The target was a contact-dependent growth inhibition system immunity protein from Priestia.

Target sequence: MLEGKFERLRNFLLAYFNQDMESPEGALQEYIEENSEGAISTTLAQINTFLHEDLTEQVKEQFIEDNCDLYFPALELTPVEWLKQVQAELKSTLG

Starting minibinder sequence: DEVTDEEFDALFAAAMKFFPEFEGLSPEELLDLDREGFRDESDGLDSDEQVIFRWMRRLRAGKMSPRSKRKAKAFIEKYLAKRAA

Structure prediction before any mutation:
Amino acid sequence: MLEGKFERLRNFLLAYFNQDMESPEGALQEYIEENSEGAISTTLAQINTFLHEDLTEQVKEQFIEDNCDLYFPALELTPVEWLKQVQAELKSTLG
Amino acid sequence: DEVTDEEFDALFAAAMKFFPEFEGLSPEELLDLDREGFRDESDGLDSDEQVIFRWMRRLRAGKMSPRSKRKAKAFIEKYLAKRAA
Repeated sequence: MLEGKFERLRNFLLAYFNQDMESPEGALQEYIEENSEGAISTTLAQINTFLHEDLTEQVKEQFIEDNCDLYFPALELTPVEWLKQVQAELKSTLG
Repeated sequence: DEVTDEEFDALFAAAMKFFPEFEGLSPEELLDLDREGFRDESDGLDSDEQVIFRWMRRLRAGKMSPRSKRKAKAFIEKYLAKRAA
């Protein structure tokens, strides 16, 4: 099942992008500051695998929606578009 | 329906029994680590344990809504059930 295969991604979303975050941008910076380069690399690898998984966009977007509290219409992004931005930021951080 | 502080304390204590030994730090010191210290100590935990450890610190800081407390309870209960198997 997706939850088992993508457990690290699920945990990343649950821990940082819940109702208690101050902002999506701030939550991502907290993640980057609170986690080692190795931990970030492992999460990034799972994001990359998830985005390339042979699943419909609907299934991918449902997984993201189920595990975080972001209101994507207000961001003017789909869940997958948002996760691609997260992927890019984490990749940039690792250099 | 609200998760009490007493219930959380019991859940965290149960989960902490499965965490790797933290060198020379008391539970109080662990919860008071700065971001660099939290990062260093988290690095020895698995993915679920990292989430639980972060939630313990956020609860102590008064930064968890009732909804997040309910989610944290369910997550910790699932973790404990997995460790018991």

All structures and changes in binding described here were predicted by computation, and none was measured.

Trial 1 made the change F38Y in binder helix 3, where the phenylalanine lay against target E34. Relative to the starting design, predicted binding deteriorated sharply. The tyrosine held no steady target contact, and binder R35 lost its salt bridges to target E30 and E33. The added hydroxyl may have unsettled helix 3 in this sequence context.

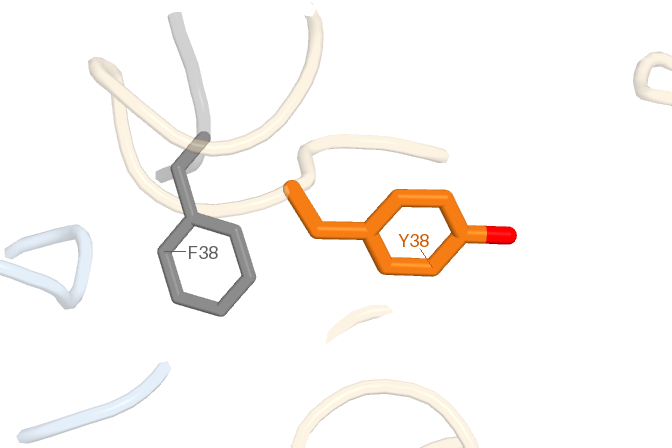
F38Y, with the old binder overlaid on the new pose; close-ups show the old side chain in gray, the new one in orange and any nearby target residues in blue. Here and below, any dashes link polar atoms that lie close in one sampled model; some don't hold up in repeat predictions, and the text doesn't count them.

Trial 2 introduced M64H in a binder loop, where the methionine grazed target D20. The variant was predicted to bind far more loosely than the working design, still the starting sequence. The histidine hydrogen-bonded to target D20, and other hydrogen bonds formed, but binder R54 lost its bond to target Y16. These contacts did not readily explain so large a decline.

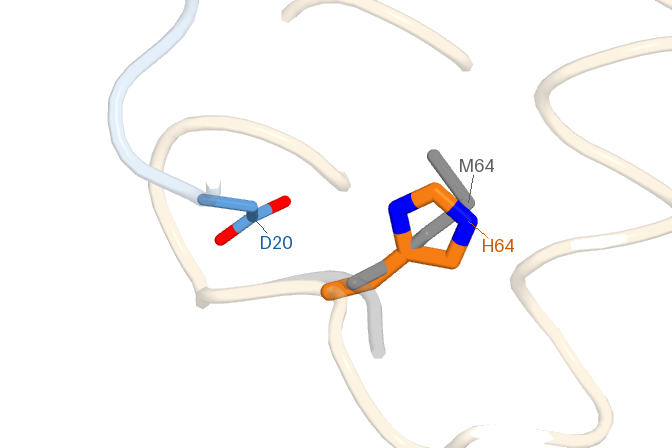
M64H, with target D20.

Trial 3 tested E41V at a helix 3 position with no lasting target contact. The change seemed to help predicted binding and entered the working design. The valine also stayed off the target. Binder R39 gained a hydrogen bond to the backbone of target E33, while binder R35 lost its salt bridges to target E30 and E34. Any benefit was probably indirect, perhaps through how the helix settled.

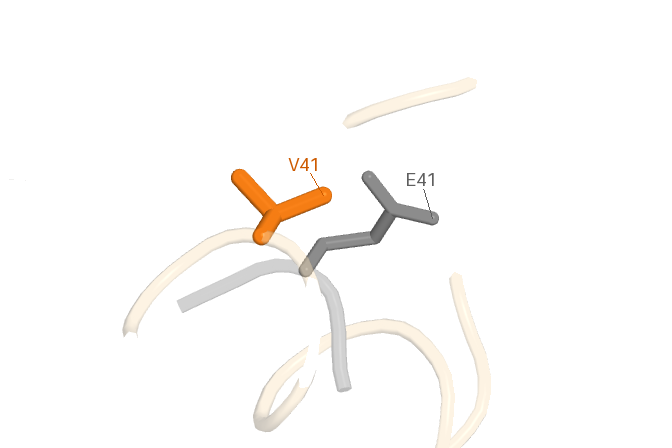
E41V, with no target residue close enough to draw.

Trial 4 made R54T in helix 4. The arginine had formed salt bridges with target E30 and E34, rested against target Y16, and hydrogen-bonded to both Y16 and the backbone of target A15. Swapped into the working design, the change severely impaired modelled binding. Threonine only brushed target Y16 and E34, presumably lacking the reach and charge for this site. New contacts from binder R35 and R58 did not compensate.

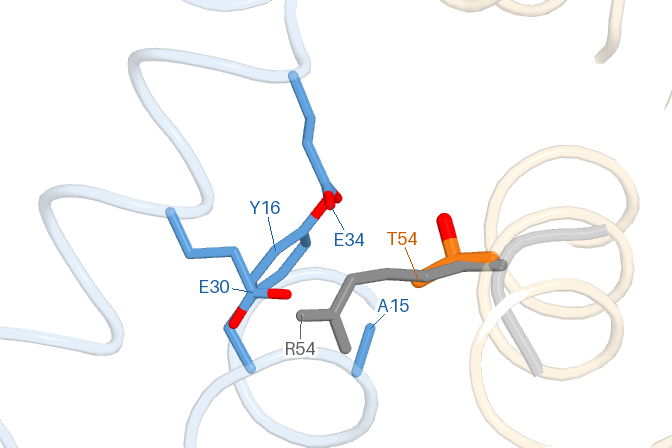
R54T, with target A15, Y16, E30 and E34.

Trial 5 examined R39S in helix 3, where the arginine had bonded to the backbone of target E33 and lain along target E34 and N35. The change was computed to be destabilizing for binding. Serine hydrogen-bonded to the backbone of target S36 instead, apparently a poor exchange for the longer side chain's contacts.

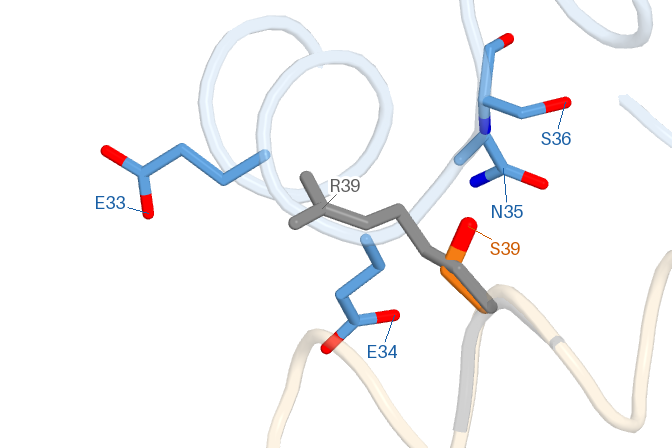
R39S, with target E33, E34, N35 and S36.

Trial 6 introduced F8L in helix 1, where the phenylalanine had no stable contact with the target. Relative to the working design, predicted binding improved, and F8L was carried forward with E41V. The leucine made no steady target contact either, so the contacts did not explain the gain. An adjustment in the binder's own packing was one possibility.

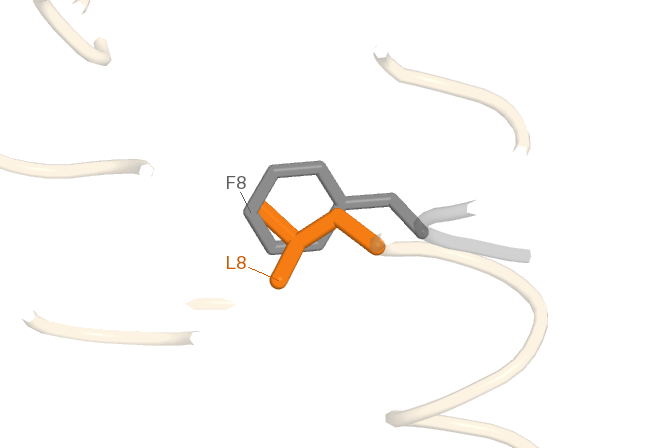
F8L, with no target residue close enough to draw.

Trial 7 tested S42K in helix 3, replacing a serine that did not steadily engage the target. The variant was expected to bind more loosely than the working design. The lysine nevertheless hydrogen-bonded to target Y16 and N35. Confining a flexible, charged side chain and stripping away its water may have cost more than those bonds returned.

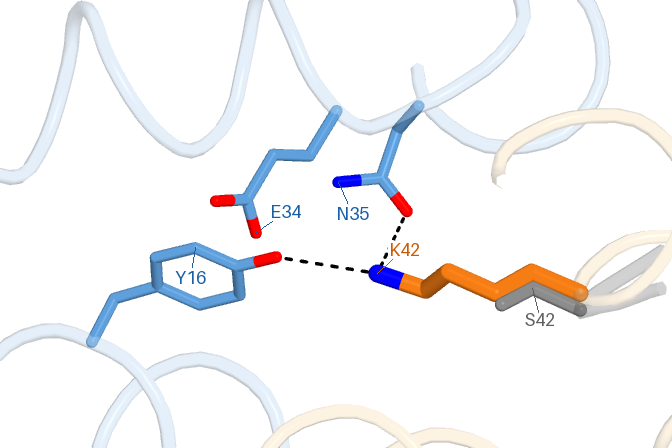
S42K, with target Y16, E34 and N35.

Trial 8 made R35Q in helix 3, where the arginine had leaned on target E33 and formed a salt bridge with it. The change seemed to matter little for predicted binding and was not kept. Glutamine only skimmed target E33 and E34, suggesting that the salt bridge itself was dispensable.

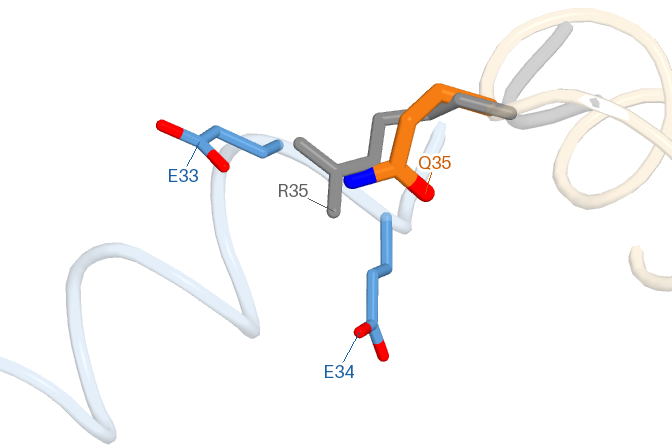
R35Q, with target E33 and E34.

Trial 9 examined R54N, replacing the helix 4 arginine that linked target A15, Y16, E30 and E34. Placed in the working design, the change greatly weakened computed binding. Asparagine hydrogen-bonded to target Y16 and E34, but a short, neutral amide apparently could not stand in for a long side chain that paired with both glutamates.

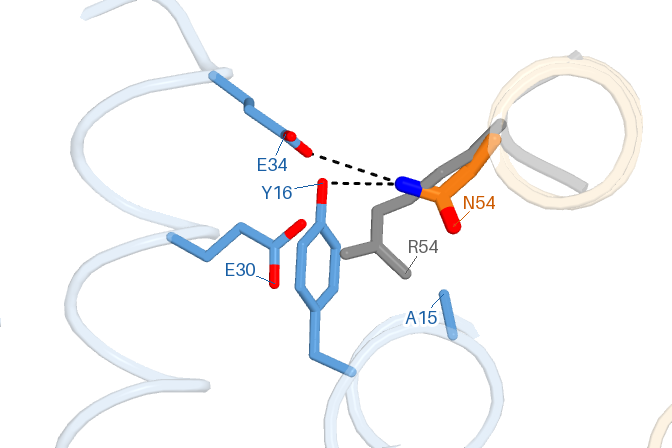
R54N, with target A15, Y16, E30 and E34.

Trial 10 introduced R35S at the helix 3 arginine paired with target E33. The predicted effect on binding was destabilizing. Serine scarcely reached target E33, and binder R54 lost its hydrogen bond to target Y16 while settling against target A15. Since glutamine had been tolerated, length may have mattered more than charge here.

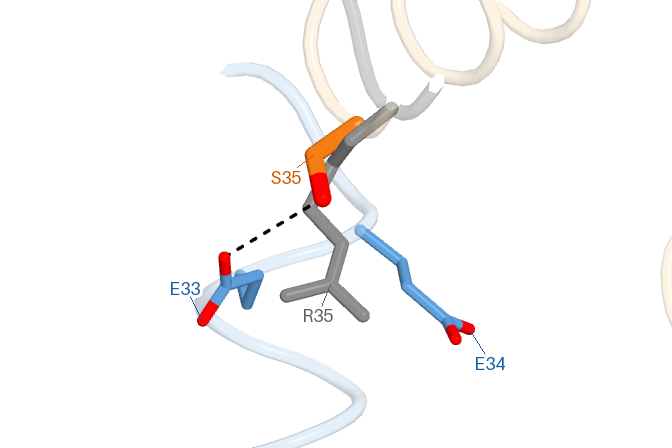
R35S, with target E33 and E34.

Trial 11 tested S47V in helix 4. The serine had touched target E7 and hydrogen-bonded to target N11 through both its side chain and its backbone. Against the working design, modelled binding deteriorated steeply. Valine lay against target E7 and R8 but kept only the backbone bond to N11. Binder R39 and R54 also lost their hydrogen bonds to target E33 and Y16, respectively. The missing hydroxyl and added branching probably disturbed the fit beyond this site.

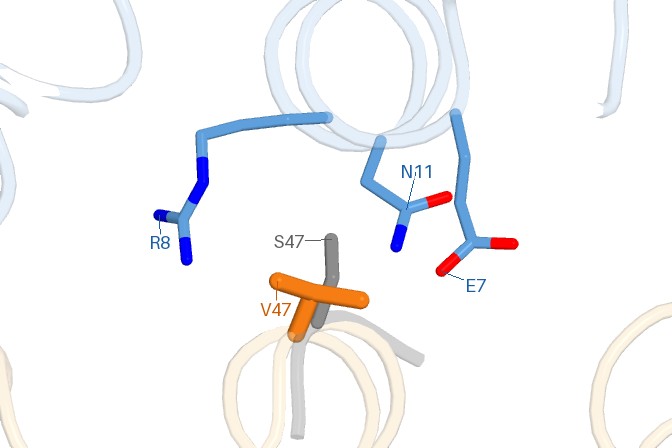
S47V, with target E7, R8 and N11.

Trial 12 made R54M, again replacing the arginine that engaged target A15, Y16, E30 and E34. The binder was predicted to be looser than the working design. Methionine rested against target A15 alone, whose backbone now accepted a hydrogen bond from binder R58. The penalty was milder than with threonine or asparagine, suggesting that a long side chain filled part of the role even without a charge.

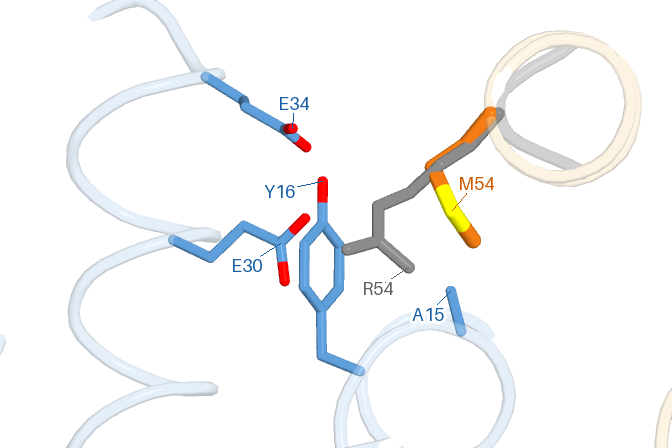
R54M, with target A15, Y16, E30 and E34.

Trial 13 examined D48W in helix 4. The aspartate had formed a salt bridge with target R10 and a hydrogen bond with target N11, but sat near the like charge of target E7. The change appeared to make little difference to computed binding and was not retained. Tryptophan lay against target E7 and R10 and hydrogen-bonded to E7, while binder S47 lost its contact with target E7 and its backbone bond to target N11. New packing and relief of repulsion may have roughly offset the losses.

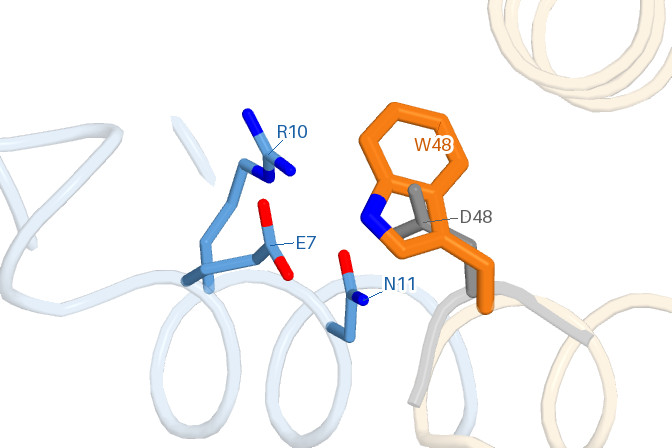
D48W, with target E7, R10 and N11.

Trial 14 introduced F38W at the helix 3 phenylalanine resting on target E34. In the working design, the change impaired predicted binding. Tryptophan kept that contact, and its neighbors gained packing, but the hydrogen bonds from binder D43 to target S36 and from binder R54 to target Y16 disappeared. The larger ring may have pushed these pairs out of alignment.

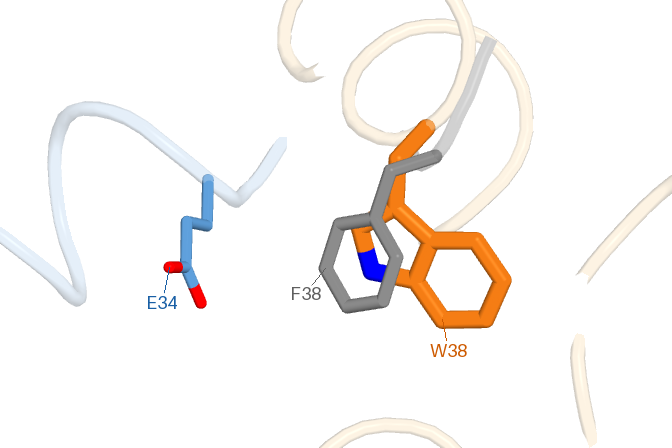
F38W, with target E34.

Trial 15 tested R39L, replacing the helix 3 arginine that spanned target E33, E34 and N35. The computed verdict was strongly destabilizing for binding. Leucine found no steady partner, and binder R35 and F38 lost their hold on target E33 and E34, although binder R57 gained a salt bridge to E34. Together with R39S, this suggested that both reach and a polar tip were needed to hold helix 3 against the target.

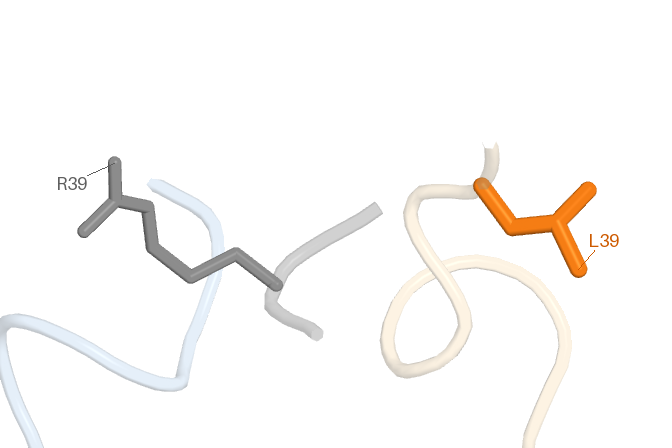
R39L, with the old binder overlaid on the new pose and no target residue close enough to draw.

Trial 16 made F38R, removing the ring that lay against target E34. Relative to the working design, predicted binding declined. Despite the acidic target residues nearby, the arginine made no lasting contact, and binder R35 and R39 lost their bonds to target E33. Binder S42 and R57 gained hydrogen bonds to the target backbone, but these seemingly did not replace the ring's packing.

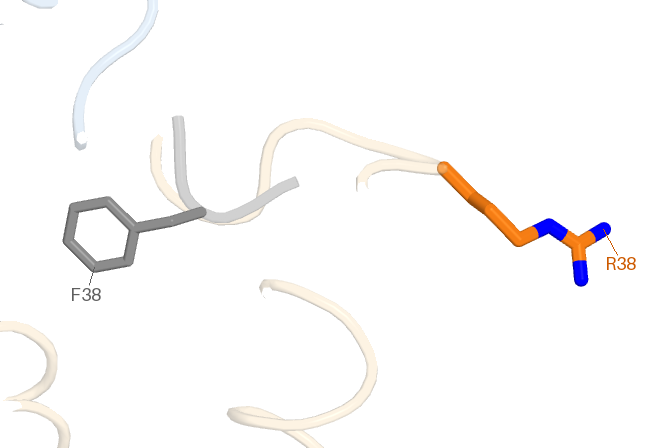
F38R, with the old binder overlaid on the new pose and no target residue close enough to draw.

Trial 17 repeated F38Y, now alongside E41V and F8L, with the phenylalanine still touching target E34. The variant was predicted to be on par with the working design and was not adopted. This time the tyrosine stayed against target E34, and only the contact between binder S47 and target E7 was lost. The contrast with trial 1 suggested that tolerance of the hydroxyl depended on the surrounding sequence, though neither retained change could be singled out.

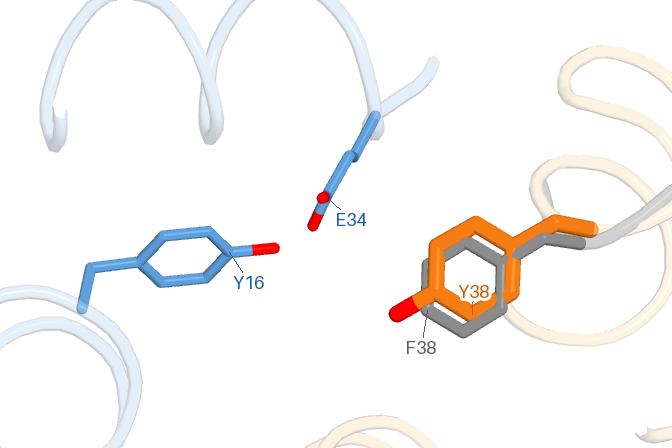
F38Y, with target Y16 and E34.

Trial 18 examined F75Y in helix 5, where the phenylalanine sat against target N11 and L14. The change seemed to hurt modelled binding badly. Tyrosine kept both contacts and added a hydrogen bond to target N11, while binder S47 lost its backbone bond to that residue and its contact with target E7. The new hydroxyl may have competed for an asparagine that was already well engaged.

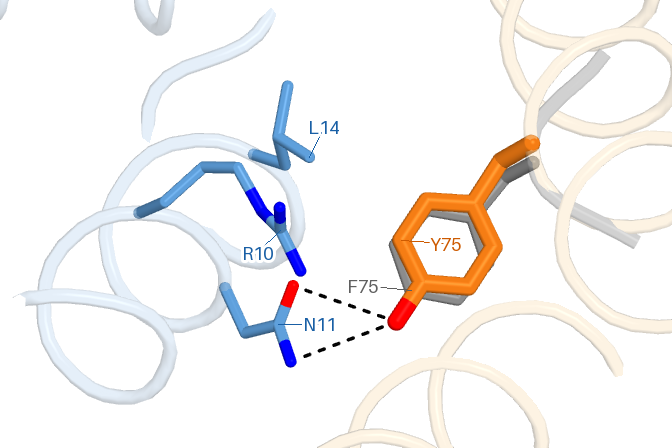
F75Y, with target R10, N11 and L14.

The best design overall was that of trial 6, carrying F8L and E41V. It was predicted to bind better than the starting design, and its interface was modelled with confidence.

Final sequence: DEVTDEELDALFAAAMKFFPEFEGLSPEELLDLDREGFRDVSDGLDSDEQVIFRWMRRLRAGKMSPRSKRKAKAFIEKYLAKRAA

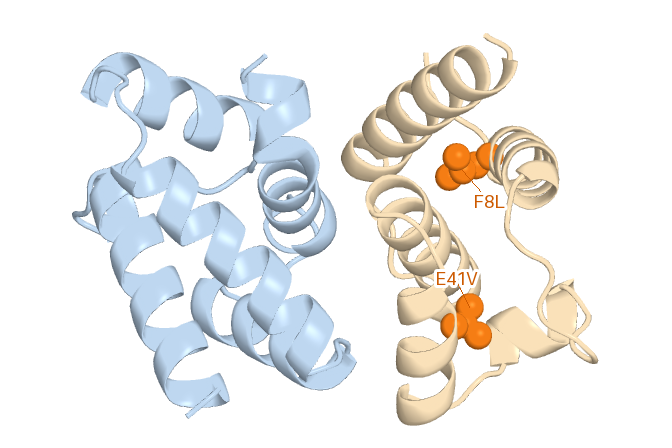
The final complex, with the target in pale blue, the binder in pale orange and the side chains changed by F8L and E41V as orange spheres.

Overall, the predictions favored a binder that kept long, positively charged side chains against the target's acidic patch of E30, E33 and E34. Binder R54, which also reached target A15 and Y16, and binder R39 outperformed every replacement tried, whereas binder position 35 accepted glutamine but not serine. Binder position 38 favored phenylalanine over tryptophan or arginine, with tyrosine tolerated only in the improved design. Around target N11 and L14, the predictions preferred a small hydrogen-bonding residue at binder position 47 and a ring without a hydroxyl at 75, while 48 accepted aspartate or tryptophan. Other modelled contacts were not tested directly, including those of binder V51 and W55 with the target's N11 to A15 stretch, binder S65 and S68 with target D20, and binder R67 and K71 with target D69.

The predictions disfavored shortening binder R39 or R54, and they did not reward the new hydrogen bonds made by M64H, S42K or F75Y. Both predicted gains came from aliphatic residues at binder positions 8 and 41, which had no steady target contact, so the favored course was to preserve the contacting side chains and vary positions outside the interface.